# Design review: a minibinder against a Micromonas peptidylprolyl isomerase

The surface covered on this Micromonas peptidylprolyl isomerase ran from a loop rich in lysine and arginine, across strands bearing aromatic side chains, to a loop of glycine, leucine and proline. The binder, a helical miniprotein of 69 residues, started with its first two helices laid against that surface.

Target sequence: MPPTLELQIERAGDGKNYPKKGDNVSVHYTMRLSSGREVDNSYKRKTPFRFRVASGQVVKGWDQAVTQLSVGEKATTTFPANLAFGRTGLPGLIPPNQDLNVTLELVSIETDADVEAMLTGDDSFAVAE

Starting binder sequence: SSAEAAQAALFTMLINFIRQFREGKLDREDLAFFARALRIFERIPLPRTPEMERVARESRRVIEERARQ

In silico complex, binder last:
Amino acid sequence: MPPTLELQIERAGDGKNYPKKGDNVSVHYTMRLSSGREVDNSYKRKTPFRFRVASGQVVKGWDQAVTQLSVGEKATTTFPANLAFGRTGLPGLIPPNQDLNVTLELVSIETDADVEAMLTGDDSFAVAE
Amino acid sequence: SSAEAAQAALFTMLINFIRQFREGKLDREDLAFFARALRIFERIPLPRTPEMERVARESRRVIEERARQ
Repeated sequence: MPPTLELQIERAGDGKNYPKKGDNVSVHYTMRLSSGREVDNSYKRKTPFRFRVASGQVVKGWDQAVTQLSVGEKATTTFPANLAFGRTGLPGLIPPNQDLNVTLELVSIETDADVEAMLTGDDSFAVAE
Repeated sequence: SSAEAAQAALFTMLINFIRQFREGKLDREDLAFFARALRIFERIPLPRTPEMERVARESRRVIEERARQ
């Protein structure tokens, strides 16, 4: 069996709608170093983070975790460094070979039409006649 | 590669930060994290696309504007 991230479910989702490769998703998250230092927290901003699954936009751990979540599901897990920022880290922010403690919540799965509407709708609404 | 993955992840992070700034959602700690992410992004030894250059410029403008307030 290939290694798979083990998720500890904090809140069950709908049990039906799981993201697939290429889907656009919105997630809430927290990210902590193994020391406990919080690096980032989308809940404080009340705006979900958006990305396309398995398209190289995020670290591999996020892609693996999010595909195990149904919409509305919240889980915690630890990304080993090789599924996070690896030997490089992000100097000044994430040390090399750093495991990350992550909370991840799948807020929504968005179709290509939904994503396009969001990108153009904001501009369109800003220039209403 | 690991550098390419970091570049892509940081680029996505900067885009999300700009959106959140425009929505008024970033506090002082968020802006400090944003500034650190931008500095790291700019130092990755890989070429940047024109879109990446534009995002980096907007990120810098946001960070510098807030620092003056």

No affinity experiments support this review, and every structure and outcome in it is a computed prediction. Each mutant was made from the best design so far, the incumbent, and compared with it.

## 1. K25->T

With K25->T, the modelled complex seemed about as tightly bound as the start. The lysine, in a binder loop, had only grazed target R45 and T47, whereas threonine formed a hydrogen bond to T47. An exposed hydrogen bond competes with water, which may explain the lack of benefit. The starting design remained the incumbent.

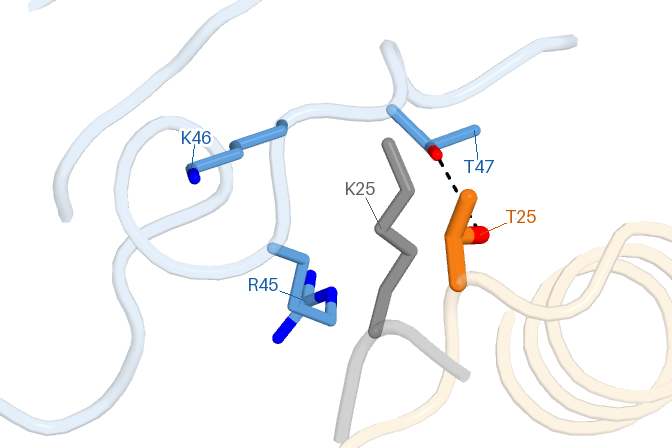
K25->T beside target R45, K46 and T47, with the old side chain in gray, the new one in orange and target residues in blue. Dashes in these pictures mark polar contacts in a single prediction; only those that persist from model to model count as bonds in the text.

## 2. A9->W

The thing to know about A9->W is that it greatly strengthened the predicted interaction. Alanine, in the first helix, had scarcely reached target Q57 and F85; tryptophan packed against target M31, V58, F85 and L90, probably filling a hydrophobic hollow.

The pose shifted, bringing binder S2 against target G86 and giving binder S2 and A3 new hydrogen bonds to target T88. Binder Q20 and D30 lost their polar links to target R45, and binder F33 left target V39. This mutant became the incumbent.

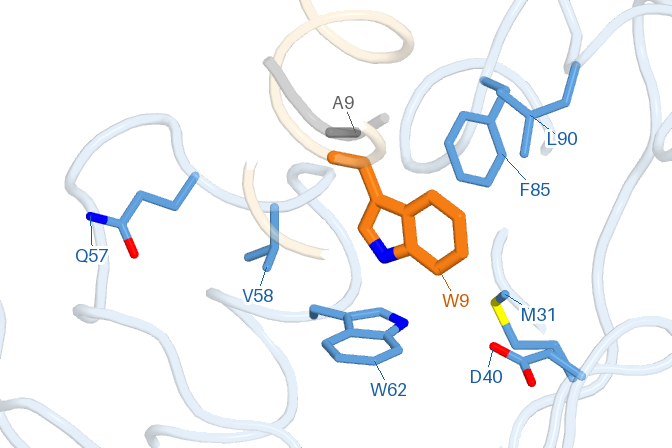
A9->W among target M31, Q57, V58, W62, F85 and L90.

## 3. I15->L

When I15->L was applied, predicted binding stayed essentially flat. Neither side chain held a steady target contact from this first-helix position, consistent with a neutral exchange of similar hydrophobic residues. A salt bridge between binder E23 and target R50 disappeared without evident cost. The replacement was not kept.

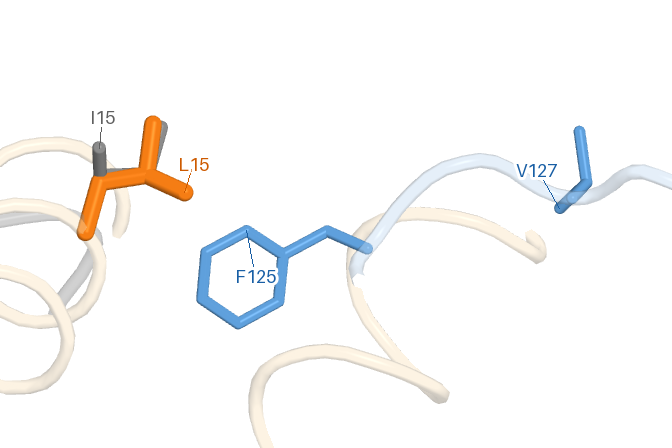
I15->L with target F125 and V127.

## 4. A6->W

All told, the A6->W mutant was predicted to bind far more weakly. Alanine had sat in the first helix just within reach of target F85, T88, G89 and L90. The mutant could not be placed reliably on the target, so its contacts were unknown, though lack of room for the large ring was a plausible cause. Alanine stayed.

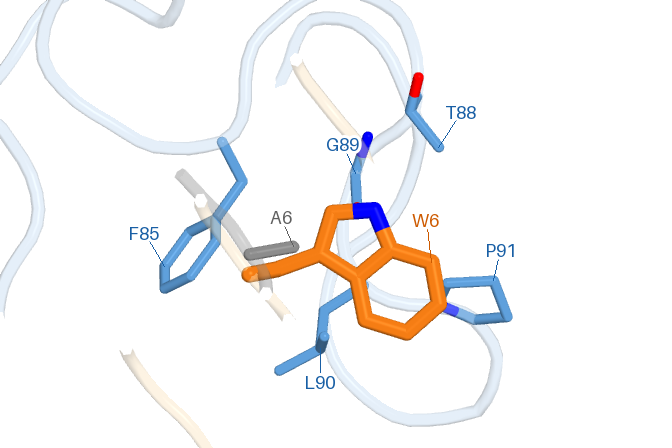
A6->W with target F85, T88, G89, L90 and P91.

## 5. F34->W

With F34->W, the computed complex looked about as tight as the incumbent. Both rings lay against target R45 from the second helix, so the larger one apparently added nothing useful. Elsewhere, binder R36 came near the similarly charged target R37. The incumbent stood.

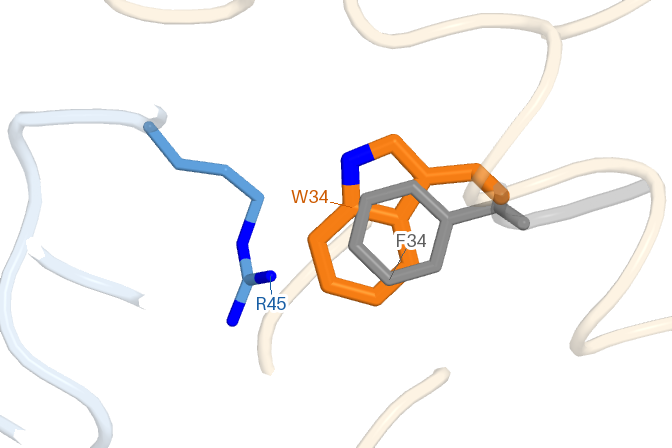
F34->W beside target R45.

## 6. F34->D

The main point about F34->D is that it left the predicted interaction much as it was. Aspartate gave up the ring's contact with target R45 and found no steady partner. Binder D30 also left that arginine, while binder R28 moved against it despite their like charges. Together with the tryptophan result, this suggested that the ring contributed little to binding. Phenylalanine was retained.

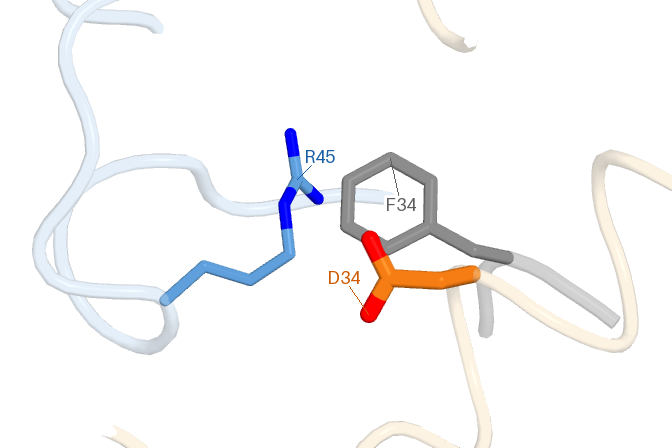
F34->D beside target R45.

## 7. M13->I

When M13->I was introduced, predicted binding fell steeply. Both residues packed against target F49 from the first helix, so the contacts did not explain the loss. Isoleucine branches close to the backbone and may have fitted less well than the longer, flexible methionine. The replacement was dropped.

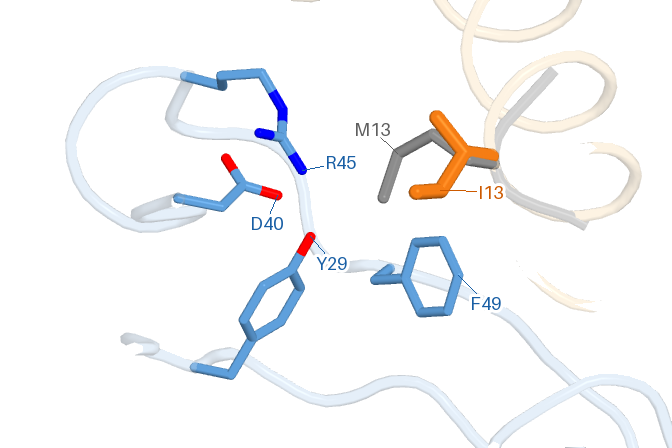
M13->I among target Y29, D40, R45 and F49.

## 8. R19->M

Overall, the R19->M mutant bound about as well as the incumbent in the prediction. The first-helix arginine had rested against target R50 and M118, placing its positive charge near that of R50. Methionine kept both contacts, removed the like-charge pairing and reached target L119. These apparent gains brought no clear advantage, and arginine stayed.

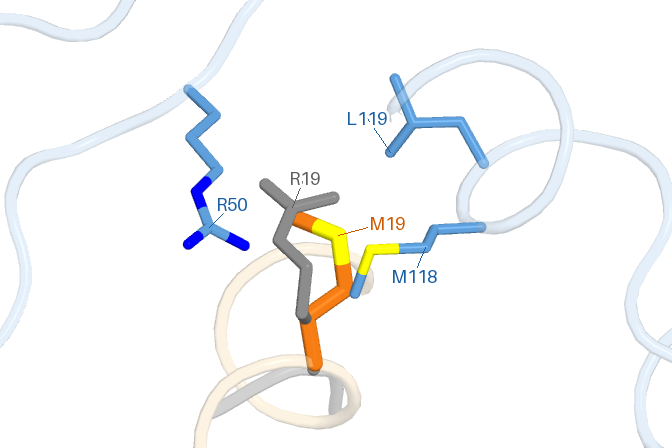
R19->M with target R50, M118 and L119.

## 9. D30->M

With D30->M, the modelled complex seemed more loosely bound. Methionine lay against target R45 from the second helix, as aspartate had, and binder F17 also gained contact with that arginine. Although the incumbent no longer had a salt bridge here, its negative charge may still have complemented the target's basic loop. The mutant was set aside.

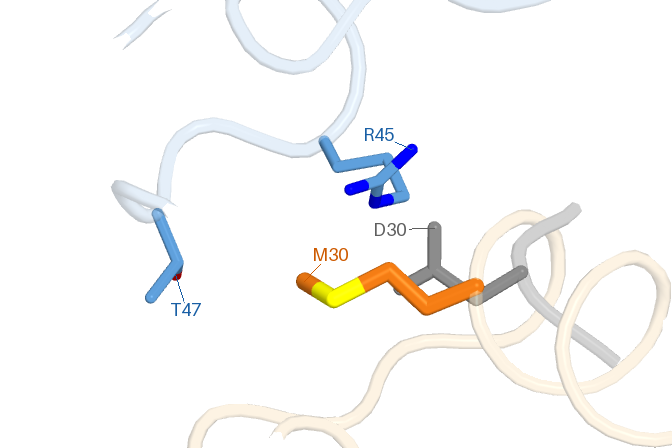
D30->M beside target R45 and T47.

## 10. A5->V

What stood out about A5->V was how little it altered the predicted interaction. Alanine, early in the first helix, had brushed target V59 and A84. Valine made firmer contact with V59, but binder I40 lost its packing against target L93, perhaps offsetting the gain. The incumbent was unchanged.

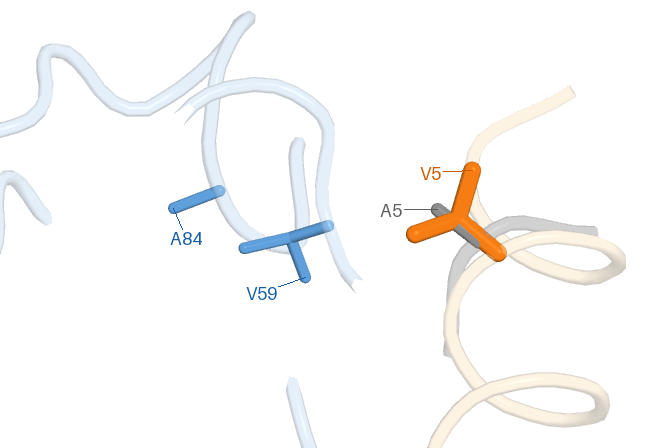
A5->V with target V59 and A84.

## 11. N16->L

Once N16->L was applied, computed binding dropped sharply. The first-helix asparagine had packed against target F49 and hydrogen-bonded to the backbone of target R50. Leucine, whose side chain cannot make that bond, lay against target R45 in a shifted pose.

Binder S2 lost its hold on target G86 and T88, while binder A5 and A6 settled against target V59 and F85, respectively. The asparagine probably helped align the whole helix, and it was kept.

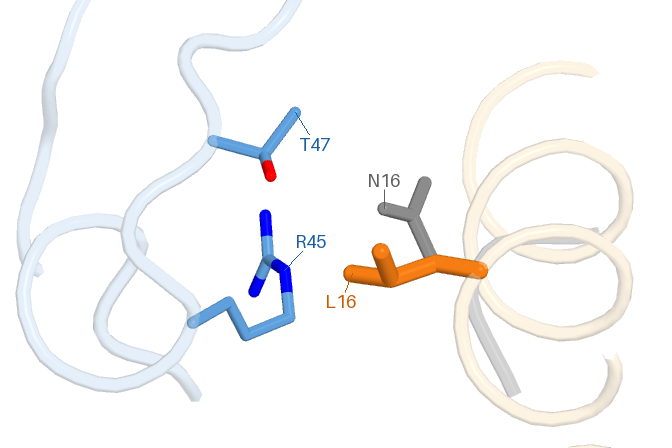
N16->L with target R45 and T47, showing the old binder laid onto the new pose.

## 12. W9->S

All told, the W9->S mutant was expected to bind more weakly. Serine still touched target F85 and hydrogen-bonded to the backbone of target V59, but gave up target M31, V58 and L90. The pose shifted: binder R19, Q20 and K25 gained contacts along the target's basic loop, while binder M13 left target F49 and binder E23 lost its salt bridge to target R50. The new contacts apparently could not replace the buried ring, so tryptophan stayed.

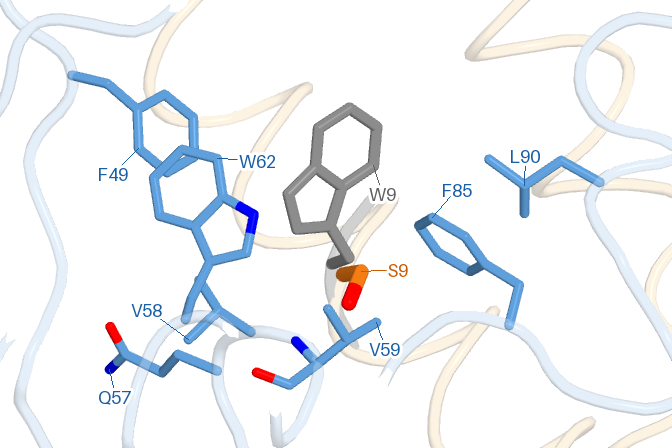
W9->S among target V58, V59, W62, F85 and L90.

## 13. M13->R

With M13->R, the predicted complex seemed far more tightly bound. Arginine preserved methionine's packing against target F49 and added a hydrogen bond to target Y29, despite approaching the positive charge of target R45. Its long stem and polar tip plausibly suited a site offering both an aromatic face and a hydroxyl group.

Elsewhere, binder W9 gained contact with target Y29, binder F17 with target R45, and binder K25 with target K46, while binder D30 eased away from R45. This mutant, which also carried W9, became the incumbent.

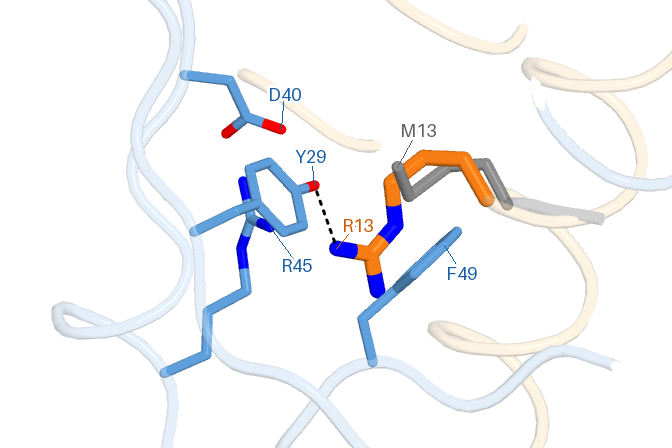
M13->R among target Y29, D40, R45 and F49.

## 14. I44->M

The thing to know about I44->M is that it left the predicted interaction roughly unchanged. Isoleucine, in the loop after the second helix, had packed against target P91; methionine only skimmed target T88 and P91. Binder I15 meanwhile gained contact with target F125. Either the proline contact mattered little or its weakening was offset. Isoleucine was retained.

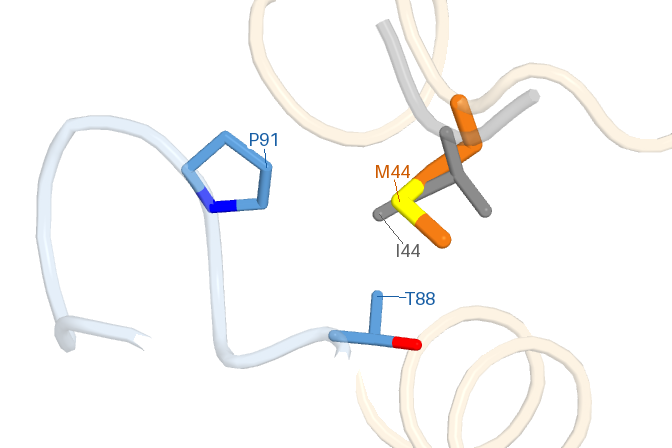
I44->M with target T88 and P91.

## 15. R13->L

When R13->L was applied, predicted binding went down. Leucine kept the contact with target F49 and removed the like charge near target R45, but lost the hydrogen bond to target Y29. Binder K25 and D27 also lost packing on the basic loop, although binder I15 and D30 gained contacts with target F125 and R45, respectively. Taken with the methionine and isoleucine results, this suggested that hydrophobic packing alone did not make full use of the site. Arginine stayed.

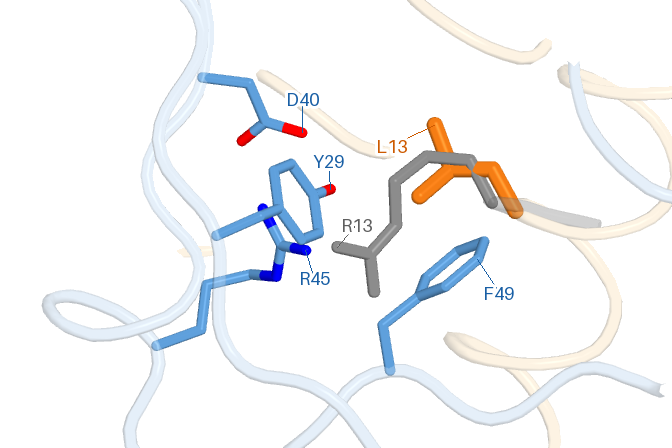
R13->L among target Y29, D40, R45 and F49.

## 16. L10->Y

On balance, the L10->Y mutant bound far more weakly in the prediction. Tyrosine maintained this first-helix position's packing against target L90 and added a hydrogen bond to the backbone of target P91, which binder I40 now also touched. However, binder S2 lost its bond to the backbone of target R87, and binder K25 and D27 lost packing against target T47 and K46, respectively. The larger ring may have disturbed the binder's seating at both ends. Leucine was kept.

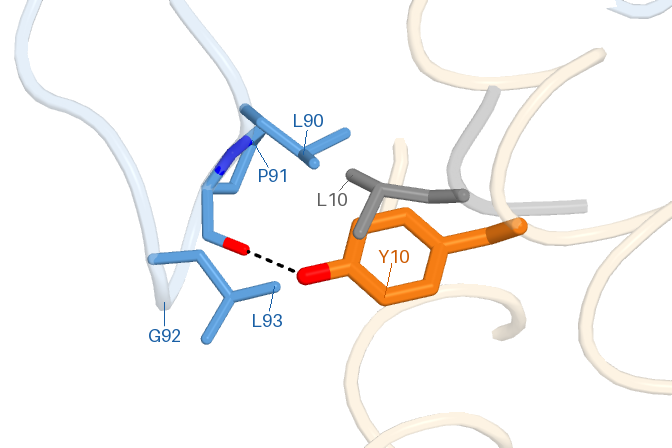
L10->Y with target L90, P91, G92 and L93.

## 17. D30->Y

With D30->Y, the modelled complex seemed much looser. Aspartate had made only glancing contact with target K44 and R45; tyrosine packed against both and hydrogen-bonded to the K44 backbone. Yet binder W9 lost target Y29 and W62, and binder K25 lost target K46. As with methionine, a bulkier, uncharged residue appeared to suit this position poorly, here perhaps by unsettling the tryptophan. The incumbent stood.

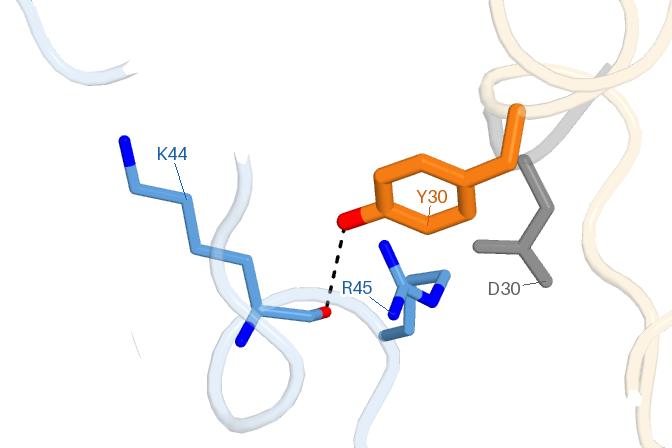
D30->Y beside target K44 and R45.

## 18. Q20->Y

All told, the Q20->Y mutant was computed to bind much more weakly. Glutamine, late in the first helix, had rested on target T47. Tyrosine kept that contact, reached target R45 and hydrogen-bonded to the backbone of target P48, while binder I15 and D30 also gained packing. Against this, binder W9, D27 and I44 lost packing on target Y29, K46 and P91, respectively. Accommodating the ring probably compromised the wider fit, and the replacement was dropped.

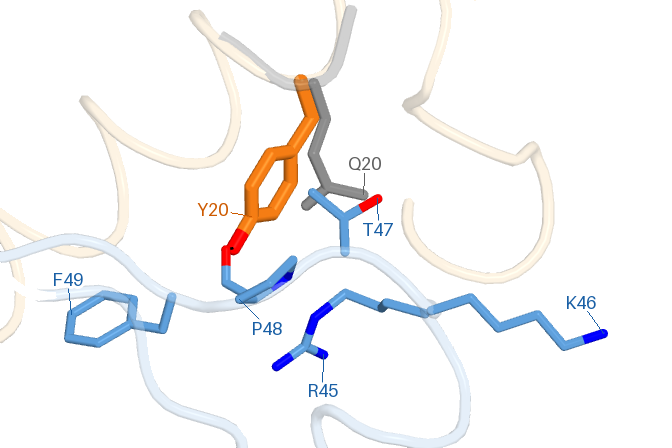
Q20->Y with target R45, K46, T47, P48 and F49.

## The resulting design and what the target favored

The best design overall carried A9->W + M13->R. It was predicted to bind far better than the start, and its interface was modelled with confidence.

Final binder sequence: SSAEAAQAWLFTRLINFIRQFREGKLDREDLAFFARALRIFERIPLPRTPEMERVARESRRVIEERARQ

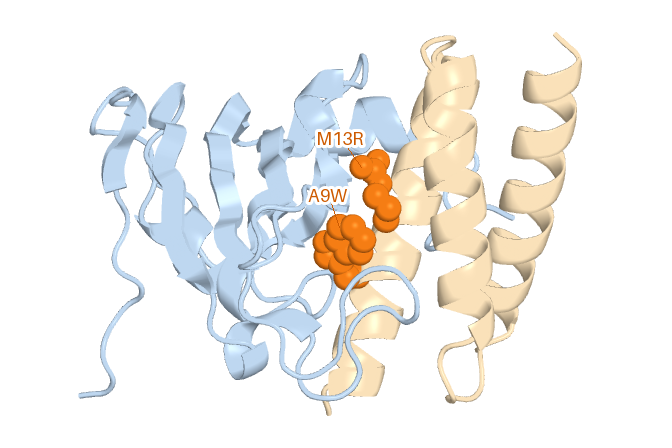
The whole final complex, with the target in pale blue, the binder in pale orange and the side chains that differ from the start as orange spheres.

The predictions favored an interface carried by the binder's first helix. Position 9 did best with a large aromatic side chain among target Y29, M31, V58, W62, F85 and L90. Position 13 did best with arginine, long enough to lie against target F49 and hydrogen-bond to target Y29. At position 16, asparagine bonded to the target R50 backbone was strongly preferred over leucine. Around these, binder S2 and A3 held target T88, the second helix met target L90 through L93, and the third lay against target F125, although these helical contacts were not tested directly.

The predictions also favored keeping alanine at binder position 6, leucine at 10, glutamine at 20 and aspartate at 30. They argued against the large aromatics tried at those sites, methionine at 30, serine at 9, and branched hydrophobic residues at 13. The replacements tried at binder positions 5, 15, 19, 25, 34 and 44 made little difference. An added hydrogen bond alone was a poor guide to predicted binding: both improvements extended packing at the target's hydrophobic hollow, whereas tyrosines around it gained local bonds and lost contacts elsewhere.